# Side-chain substitutions in a minibinder against a putative alpha/beta hydrolase

The site posed a problem of mixed chemistry: a binder had to cover aromatic and aliphatic side chains while accommodating the charged and polar groups among them. It spanned helices and loops of a putative hydrolase or acyltransferase of the alpha/beta superfamily from Actinomycetota. All structures and outcomes here were computed, and none was checked by experiment.

Target sequence: MSSELSLDATTTSLAARSLGSRPYARVFVHGFAQTSRCMGPFGDLLAESDGLLAVDAPGHGRSVEHGEASIAQGAELLCATAGRTQYIGYSMGGRISLQAAITHSELVSSLVLIGATAGIEDQQELAQRREWDYQQAELLEQVGLDAFLQSWLDQPLFVGLPEGARFETERRTNTVEGLAASLRSAGTSSMSPLWDRLHLIQCPVLVLTGERDTRYCEVAEHLVAGIGSAATHEIIAGAGHAAHLEQPEATAAAVLKFQDPTEAPIQSPTDNNNA

Starting 76-residue minibinder: SSEEEEAERAAKLQRINDIYQELQDAFARGASDEELQAILDRVKAAAKDYMEVGGIQGILLYMILLNVPVNWKYAI

Predicted complex (target, then binder):
Amino acid sequence: MSSELSLDATTTSLAARSLGSRPYARVFVHGFAQTSRCMGPFGDLLAESDGLLAVDAPGHGRSVEHGEASIAQGAELLCATAGRTQYIGYSMGGRISLQAAITHSELVSSLVLIGATAGIEDQQELAQRREWDYQQAELLEQVGLDAFLQSWLDQPLFVGLPEGARFETERRTNTVEGLAASLRSAGTSSMSPLWDRLHLIQCPVLVLTGERDTRYCEVAEHLVAGIGSAATHEIIAGAGHAAHLEQPEATAAAVLKFQDPTEAPIQSPTDNNNA
Amino acid sequence: SSEEEEAERAAKLQRINDIYQELQDAFARGASDEELQAILDRVKAAAKDYMEVGGIQGILLYMILLNVPVNWKYAI
Repeated sequence: MSSELSLDATTTSLAARSLGSRPYARVFVHGFAQTSRCMGPFGDLLAESDGLLAVDAPGHGRSVEHGEASIAQGAELLCATAGRTQYIGYSMGGRISLQAAITHSELVSSLVLIGATAGIEDQQELAQRREWDYQQAELLEQVGLDAFLQSWLDQPLFVGLPEGARFETERRTNTVEGLAASLRSAGTSSMSPLWDRLHLIQCPVLVLTGERDTRYCEVAEHLVAGIGSAATHEIIAGAGHAAHLEQPEATAAAVLKFQDPTEAPIQSPTDNNNA
Repeated sequence: SSEEEEAERAAKLQRINDIYQELQDAFARGASDEELQAILDRVKAAAKDYMEVGGIQGILLYMILLNVPVNWKYAI
């Protein structure tokens, strides 16, 4: 089951690669400075069940031409690439997938978010984050990809990543211009916050966070509260921010259990009176 | 010695990581914004201290951490 389909980006779609065999039951969207090749064993375990598409997010991998896409434009591109399926997003990819579930609800059959936020509402915090995003883009442009990636991965946020899950080789297929454009156009400061629109999500939602990522455990509780009864939050023991990379077996098991209809976590009850 | 320099760099990096975990734990406890800011300032100071022994990577890590928003609810 190791056949691979590779899709080139178009003006309206993202580059992608397949894991597993047709039919494809899900799409995966990676985090900042990764590519579609940064799933590791998590992707392999999901692909044993059903095939999936892994996209290169706007400005990343083979989707460089889309570097100036906002989160909303990224959701348009993602939906044009993946169609109607389960959407799984990590971090930045979670923000893109969350946007897709709100604005293209007919295409998102279920949603899985790993270490994701709905954006920043406070105007002072937003301004501080925008300055930081732009400073990181300038730093990247000044020092180049290799030096930037080494220090990016040394951040405490990633201290729990196994050596094989840093994906330094795969990350180097990115470009300075693509990643800098992504920081400026699709950074957390650049999205319209979605907190007041979470109630528009009608599909089942699983929110996953690592146990050590206590900041995002709190964010996840706010996400579940905003989405309502269709959402559940699961904490992955022993994981930090990139739960799918730090605990791939536990994270994959949570995703696979979530899609089992006999264990569907949240649905609005159906009244026998409705038509 | 080169071994002593490597041990010093590793220790300073570990200190950054330990203070960052302290920040995460304080957030989970519902610590005040003042306490969170004080811990964040300690992360920045530890990063600056690491910068002095971390070479180019130390400088770049410090630059990445320097302007992390005061209320790190949205730091990533």

Each mutant was made from, and compared with, the working design, meaning the best binder up to that point. Substituted positions always refer to the binder.

## Mutant 1

Per the model, A to P at position 75 probably boosted affinity. In the binder's terminal loop, alanine had formed a backbone hydrogen bond with target R129. Proline instead lay against target L157, R215 and Y216, with a backbone hydrogen bond to Y216. Its ring may have added nonpolar surface and stiffened the loop. The substitution was kept.

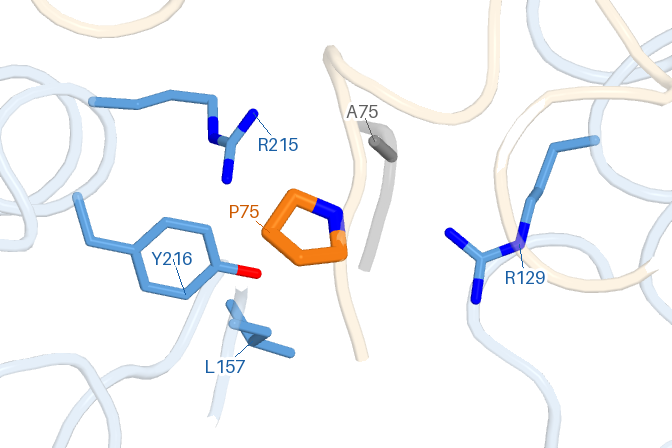
A to P at position 75, with the old side chain gray, the new one orange, and target R129, L157, R215 and Y216 blue. These views use one predicted model apiece and draw its polar contacts as dashes; the discussion ignores those that don't recur across predictions.

## Mutant 2

Introducing Y to F at position 74 left predicted affinity about the same. This loop residue lost its hydrogen bond to target E125 but retained contact with target I120 and a backbone bond to target R129, suggesting that the hydroxyl contributed little. Tyrosine stayed.

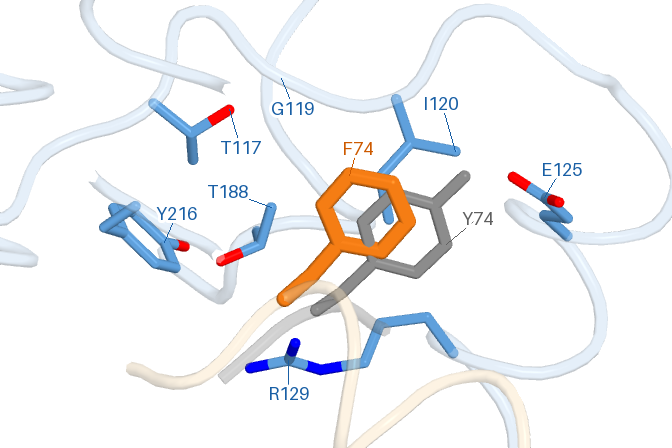
Y to F at position 74, near target I120, E125 and R129.

## Mutant 3

When introduced into the binder, Y to A at position 74 had little effect on predicted binding. Alanine gave up tyrosine's contacts with target I120 and R129 and only grazed target E125. New contacts elsewhere, including binder N71 against target E125, may have compensated. The working design was unchanged.

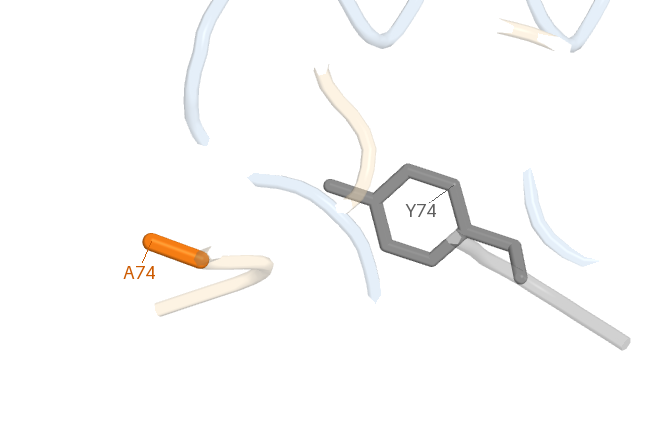
Y to A at position 74, with the old binder overlaid on the new pose.

## Mutant 4

With A to Q at position 45 and N to H at position 67, predicted affinity fell. Position 45, in helix 2, had no lasting target contact in either form. At loop position 67, histidine rested against target Q135 without asparagine's hydrogen bond. That loss was a plausible cause, although the substitutions were not tested separately. Neither was kept.

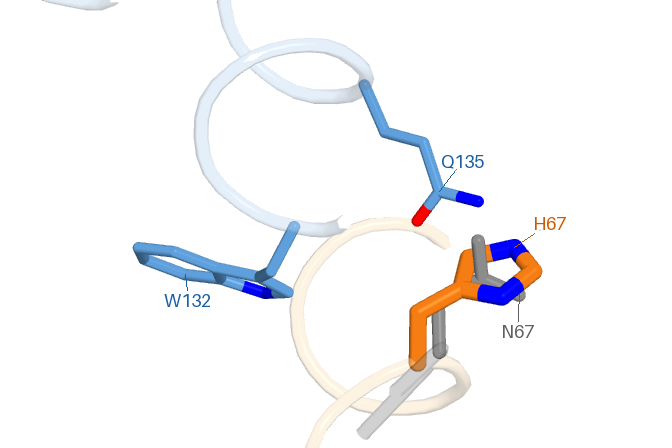
N to H at position 67, near target W132 and Q135.

## Mutant 5

According to the model, V to M at position 70 probably lowered affinity. Valine in helix 4 had sat against target E125 and Q128, whereas methionine merely brushed Q128. Binder Y74 also lost its hydrogen bond to target E125. A compact, branched side chain seemed to fit better, and valine remained.

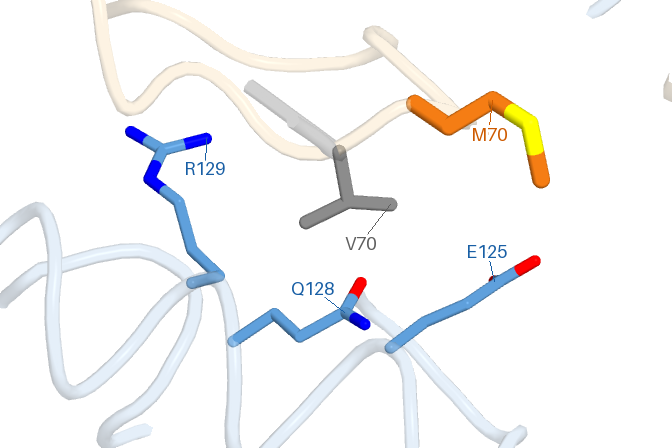
V to M at position 70, near target E125, Q128 and R129.

## Mutant 6

Introducing F to H at position 27 greatly raised predicted affinity. Phenylalanine in helix 1 had leaned on target R215. Histidine preserved that contact and added packing and hydrogen bonds with target T214 and E218. Its ring nitrogens can donate or accept hydrogen bonds, which likely suited this polar patch. This mutant became the working design.

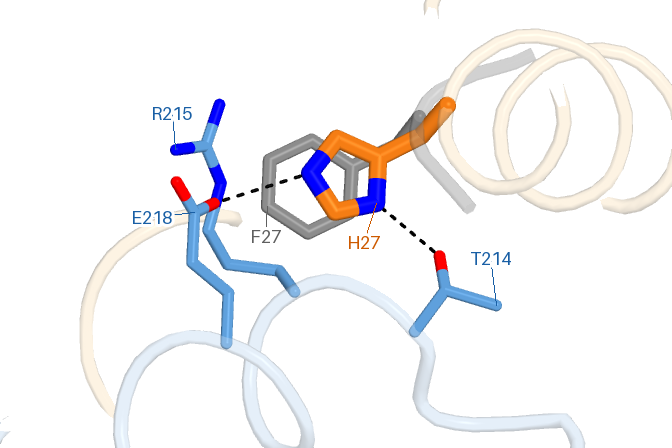
F to H at position 27, overlaid on the new pose with target T214, R215 and E218.

## Mutant 7

When introduced together, I to M at position 64 and W to F at position 72 impaired predicted binding. Methionine in helix 3 kept isoleucine's contacts and also reached target L139 and F148. Phenylalanine in helix 4 exchanged tryptophan's packing on target R215 for a backbone hydrogen bond to it and contact with target R129. This comparison alone could not assign the decline to either change, and the pair was dropped.

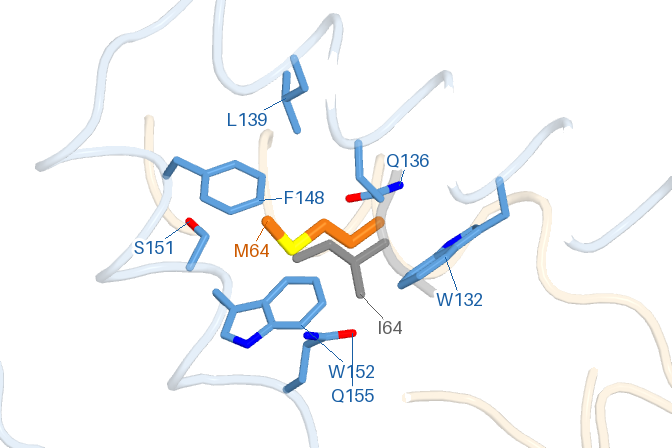
I to M at position 64, among target W132, L139, F148 and W152.

## Mutant 8

With L to K at position 13 and N to T at position 71, predicted affinity roughly held. Lysine in helix 1 formed a salt bridge with target D154, which leucine had scarcely reached. Threonine in helix 4 stayed against target W132 but lacked asparagine's hydrogen bond to target R129. The effects may have been small or may have cancelled. The pair was not adopted.

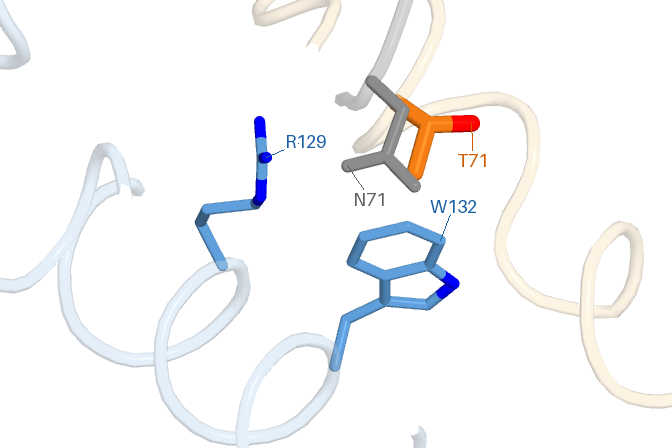
N to T at position 71, near target R129 and W132.

## Mutant 9

Per the model, W to F at position 72 alone probably lowered affinity. The smaller ring lay against target R129 and W132, leaving a backbone hydrogen bond where tryptophan had covered target R215. As in mutant 7, binder H27 lost its hydrogen bond to target T214. This substitution could therefore account for that earlier decline, perhaps because the broad indole better suited the arginine. Tryptophan was retained.

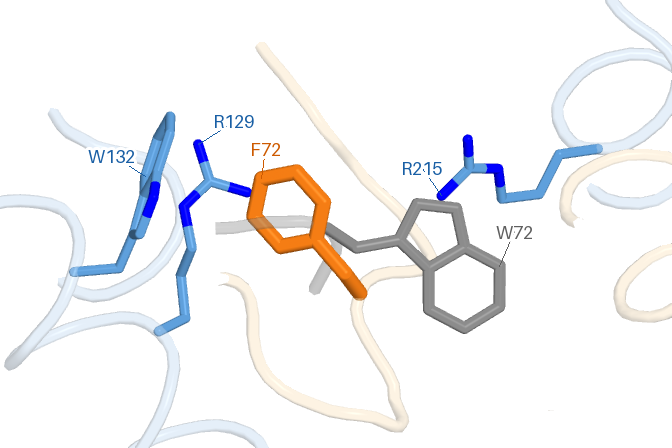
W to F at position 72, overlaid on the new pose with target R129, W132 and R215.

## Mutant 10

Introducing L to T at position 61 and K to I at position 73 sharply lowered predicted affinity. Leucine in helix 3 had packed against target D154 and Q155, while threonine made only glancing contacts. Isoleucine in helix 4 touched target R215 but forfeited lysine's salt bridge with target E125. Either loss could have mattered, and both substitutions were discarded.

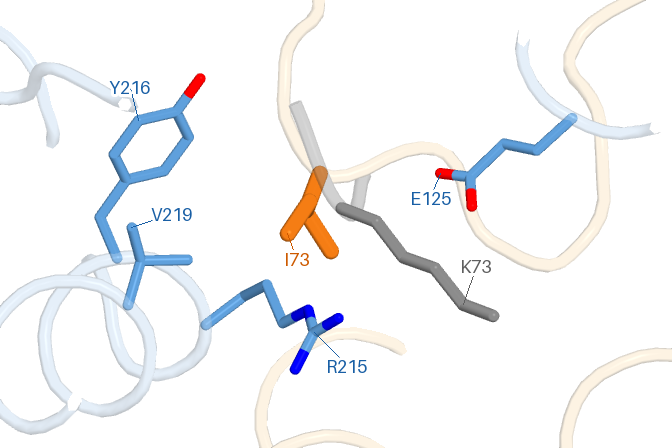
K to I at position 73, near target E125, R215 and Y216.

## Mutant 11

When placed in the binder, N to L at position 17 and I to Y at position 64 severely impaired predicted binding. Position 17, in helix 1, still met target P156 and V159. Tyrosine hydrogen-bonded to target Q155 but lost isoleucine's packing on target S151 and W152 and its backbone bond to target W132. The ring may have been too bulky, though its effect was not isolated. Neither change was kept.

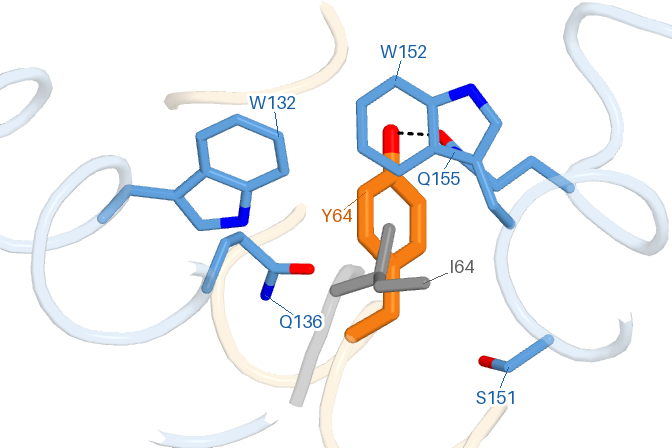
I to Y at position 64, among target W132, S151, W152 and Q155.

## Mutant 12

With Y to V at position 20, predicted affinity fell steeply. Both residues touched target P156, so the direct contacts did not explain the drop. Along helix 1, binder I16 lost contact with target P156 and binder Q24 lost hydrogen bonding to target T214, hinting that the large ring helped seat the helix. Tyrosine stayed.

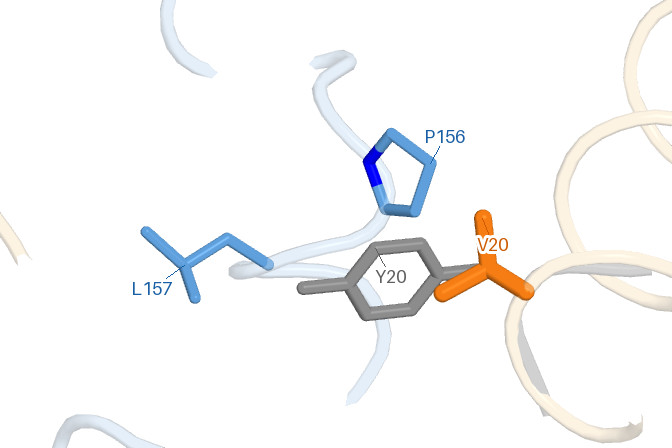
Y to V at position 20, near target P156 and L157.

## Mutant 13

In the model, I to M at position 64 with N to T at position 71 probably boosted affinity. Methionine preserved isoleucine's contacts and extended to target F148, while threonine remained on target W132 without the hydrogen bond to target R129. A flexible nonpolar chain plausibly filled the aromatic pocket better, but neither substitution was tested alone. Both were carried forward.

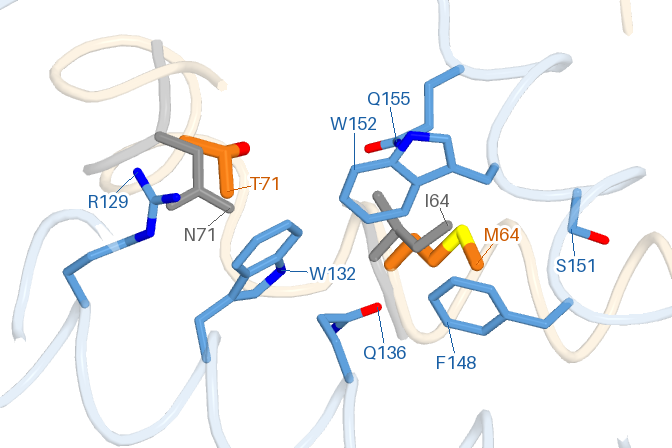
I to M at position 64 and N to T at position 71, with target R129, W132, F148 and W152.

## Mutant 14

Introducing L to S at position 60 and P to M at position 75 lowered predicted affinity. Leucine in helix 3 had covered target L139, V143, A147 and S151, of which serine reached only L139. Methionine met target W132 in place of proline's partners, target R215 and Y216. Lost nonpolar coverage or a looser loop could have been responsible. The working design stood.

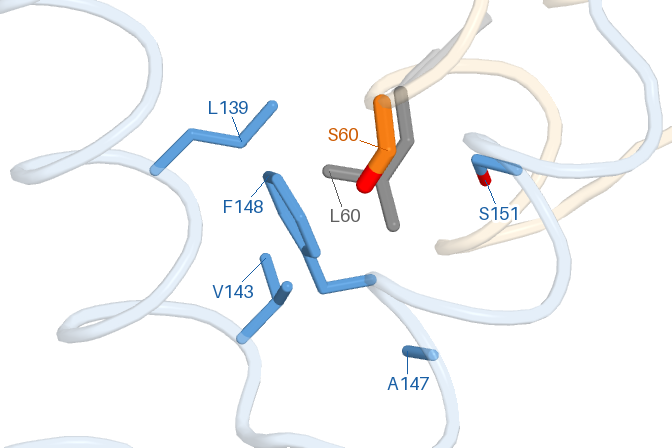
L to S at position 60, near target L139, V143, A147 and S151.

## Mutant 15

When introduced into the binder, I to E at position 76 greatly impaired predicted binding. The terminal isoleucine had nestled against target W132 and W152, with a backbone hydrogen bond to target S91. Glutamate held no stable contact, and the binder's pose shifted, probably reflecting the cost of burying a charge beside these rings. Isoleucine was retained.

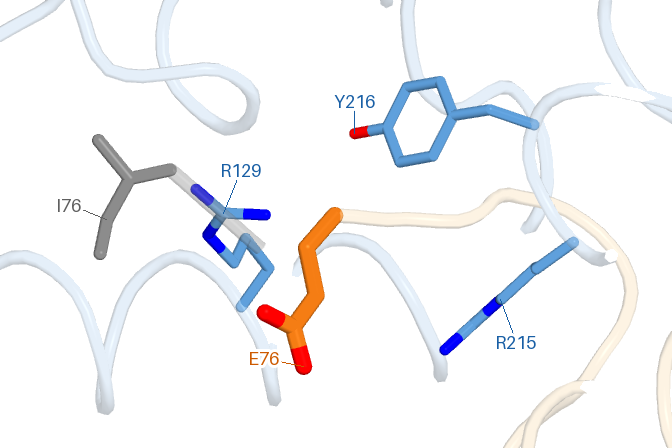
I to E at position 76, overlaid on the new pose with target R129, R215 and Y216.

## Final design and target preferences

Mutant 13 was the best design overall, carrying H27, M64, T71 and P75. Its interface was confidently modelled, and its predicted binding was far better than that of the starting design.

Final sequence: SSEEEEAERAAKLQRINDIYQELQDAHARGASDEELQAILDRVKAAAKDYMEVGGIQGILLYMMLLNVPVTWKYPI

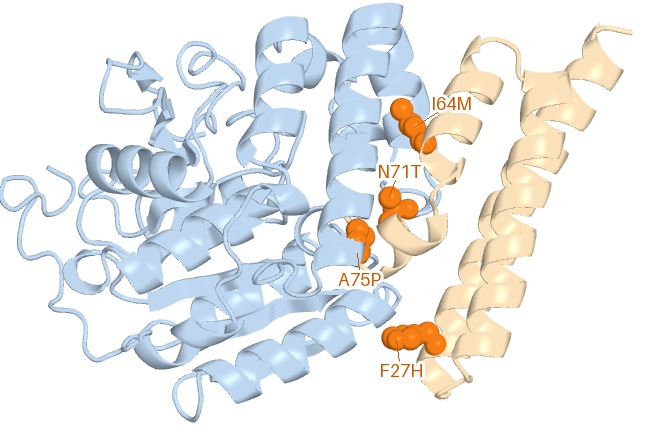
The final complex, with the target pale blue, the binder pale orange and side chains that differ from the start as orange spheres.

The predictions favored nonpolar side chains facing the target's hydrophobic surfaces: binder I76 against target W132 and W152, and binder P75 beside target Y216. Paired substitutions also pointed, less directly, to leucines at positions 60 and 61 and to methionine at 64 alongside threonine at 71. Large aromatics were preferred at position 20, over target P156, and at 72, over target R215, with compact valine at 70.

Among polar contacts, the predictions most clearly favored histidine at position 27, facing target T214 and E218. Binder N67 and K73 appeared worth keeping for target Q135 and E125, respectively, while position 74 tolerated both phenylalanine and alanine. The predictions argued against a negative charge at 76, smaller side chains at 20 or 72, methionine at 70 and, more tentatively, tyrosine at 64 or small polar residues at 60 and 61.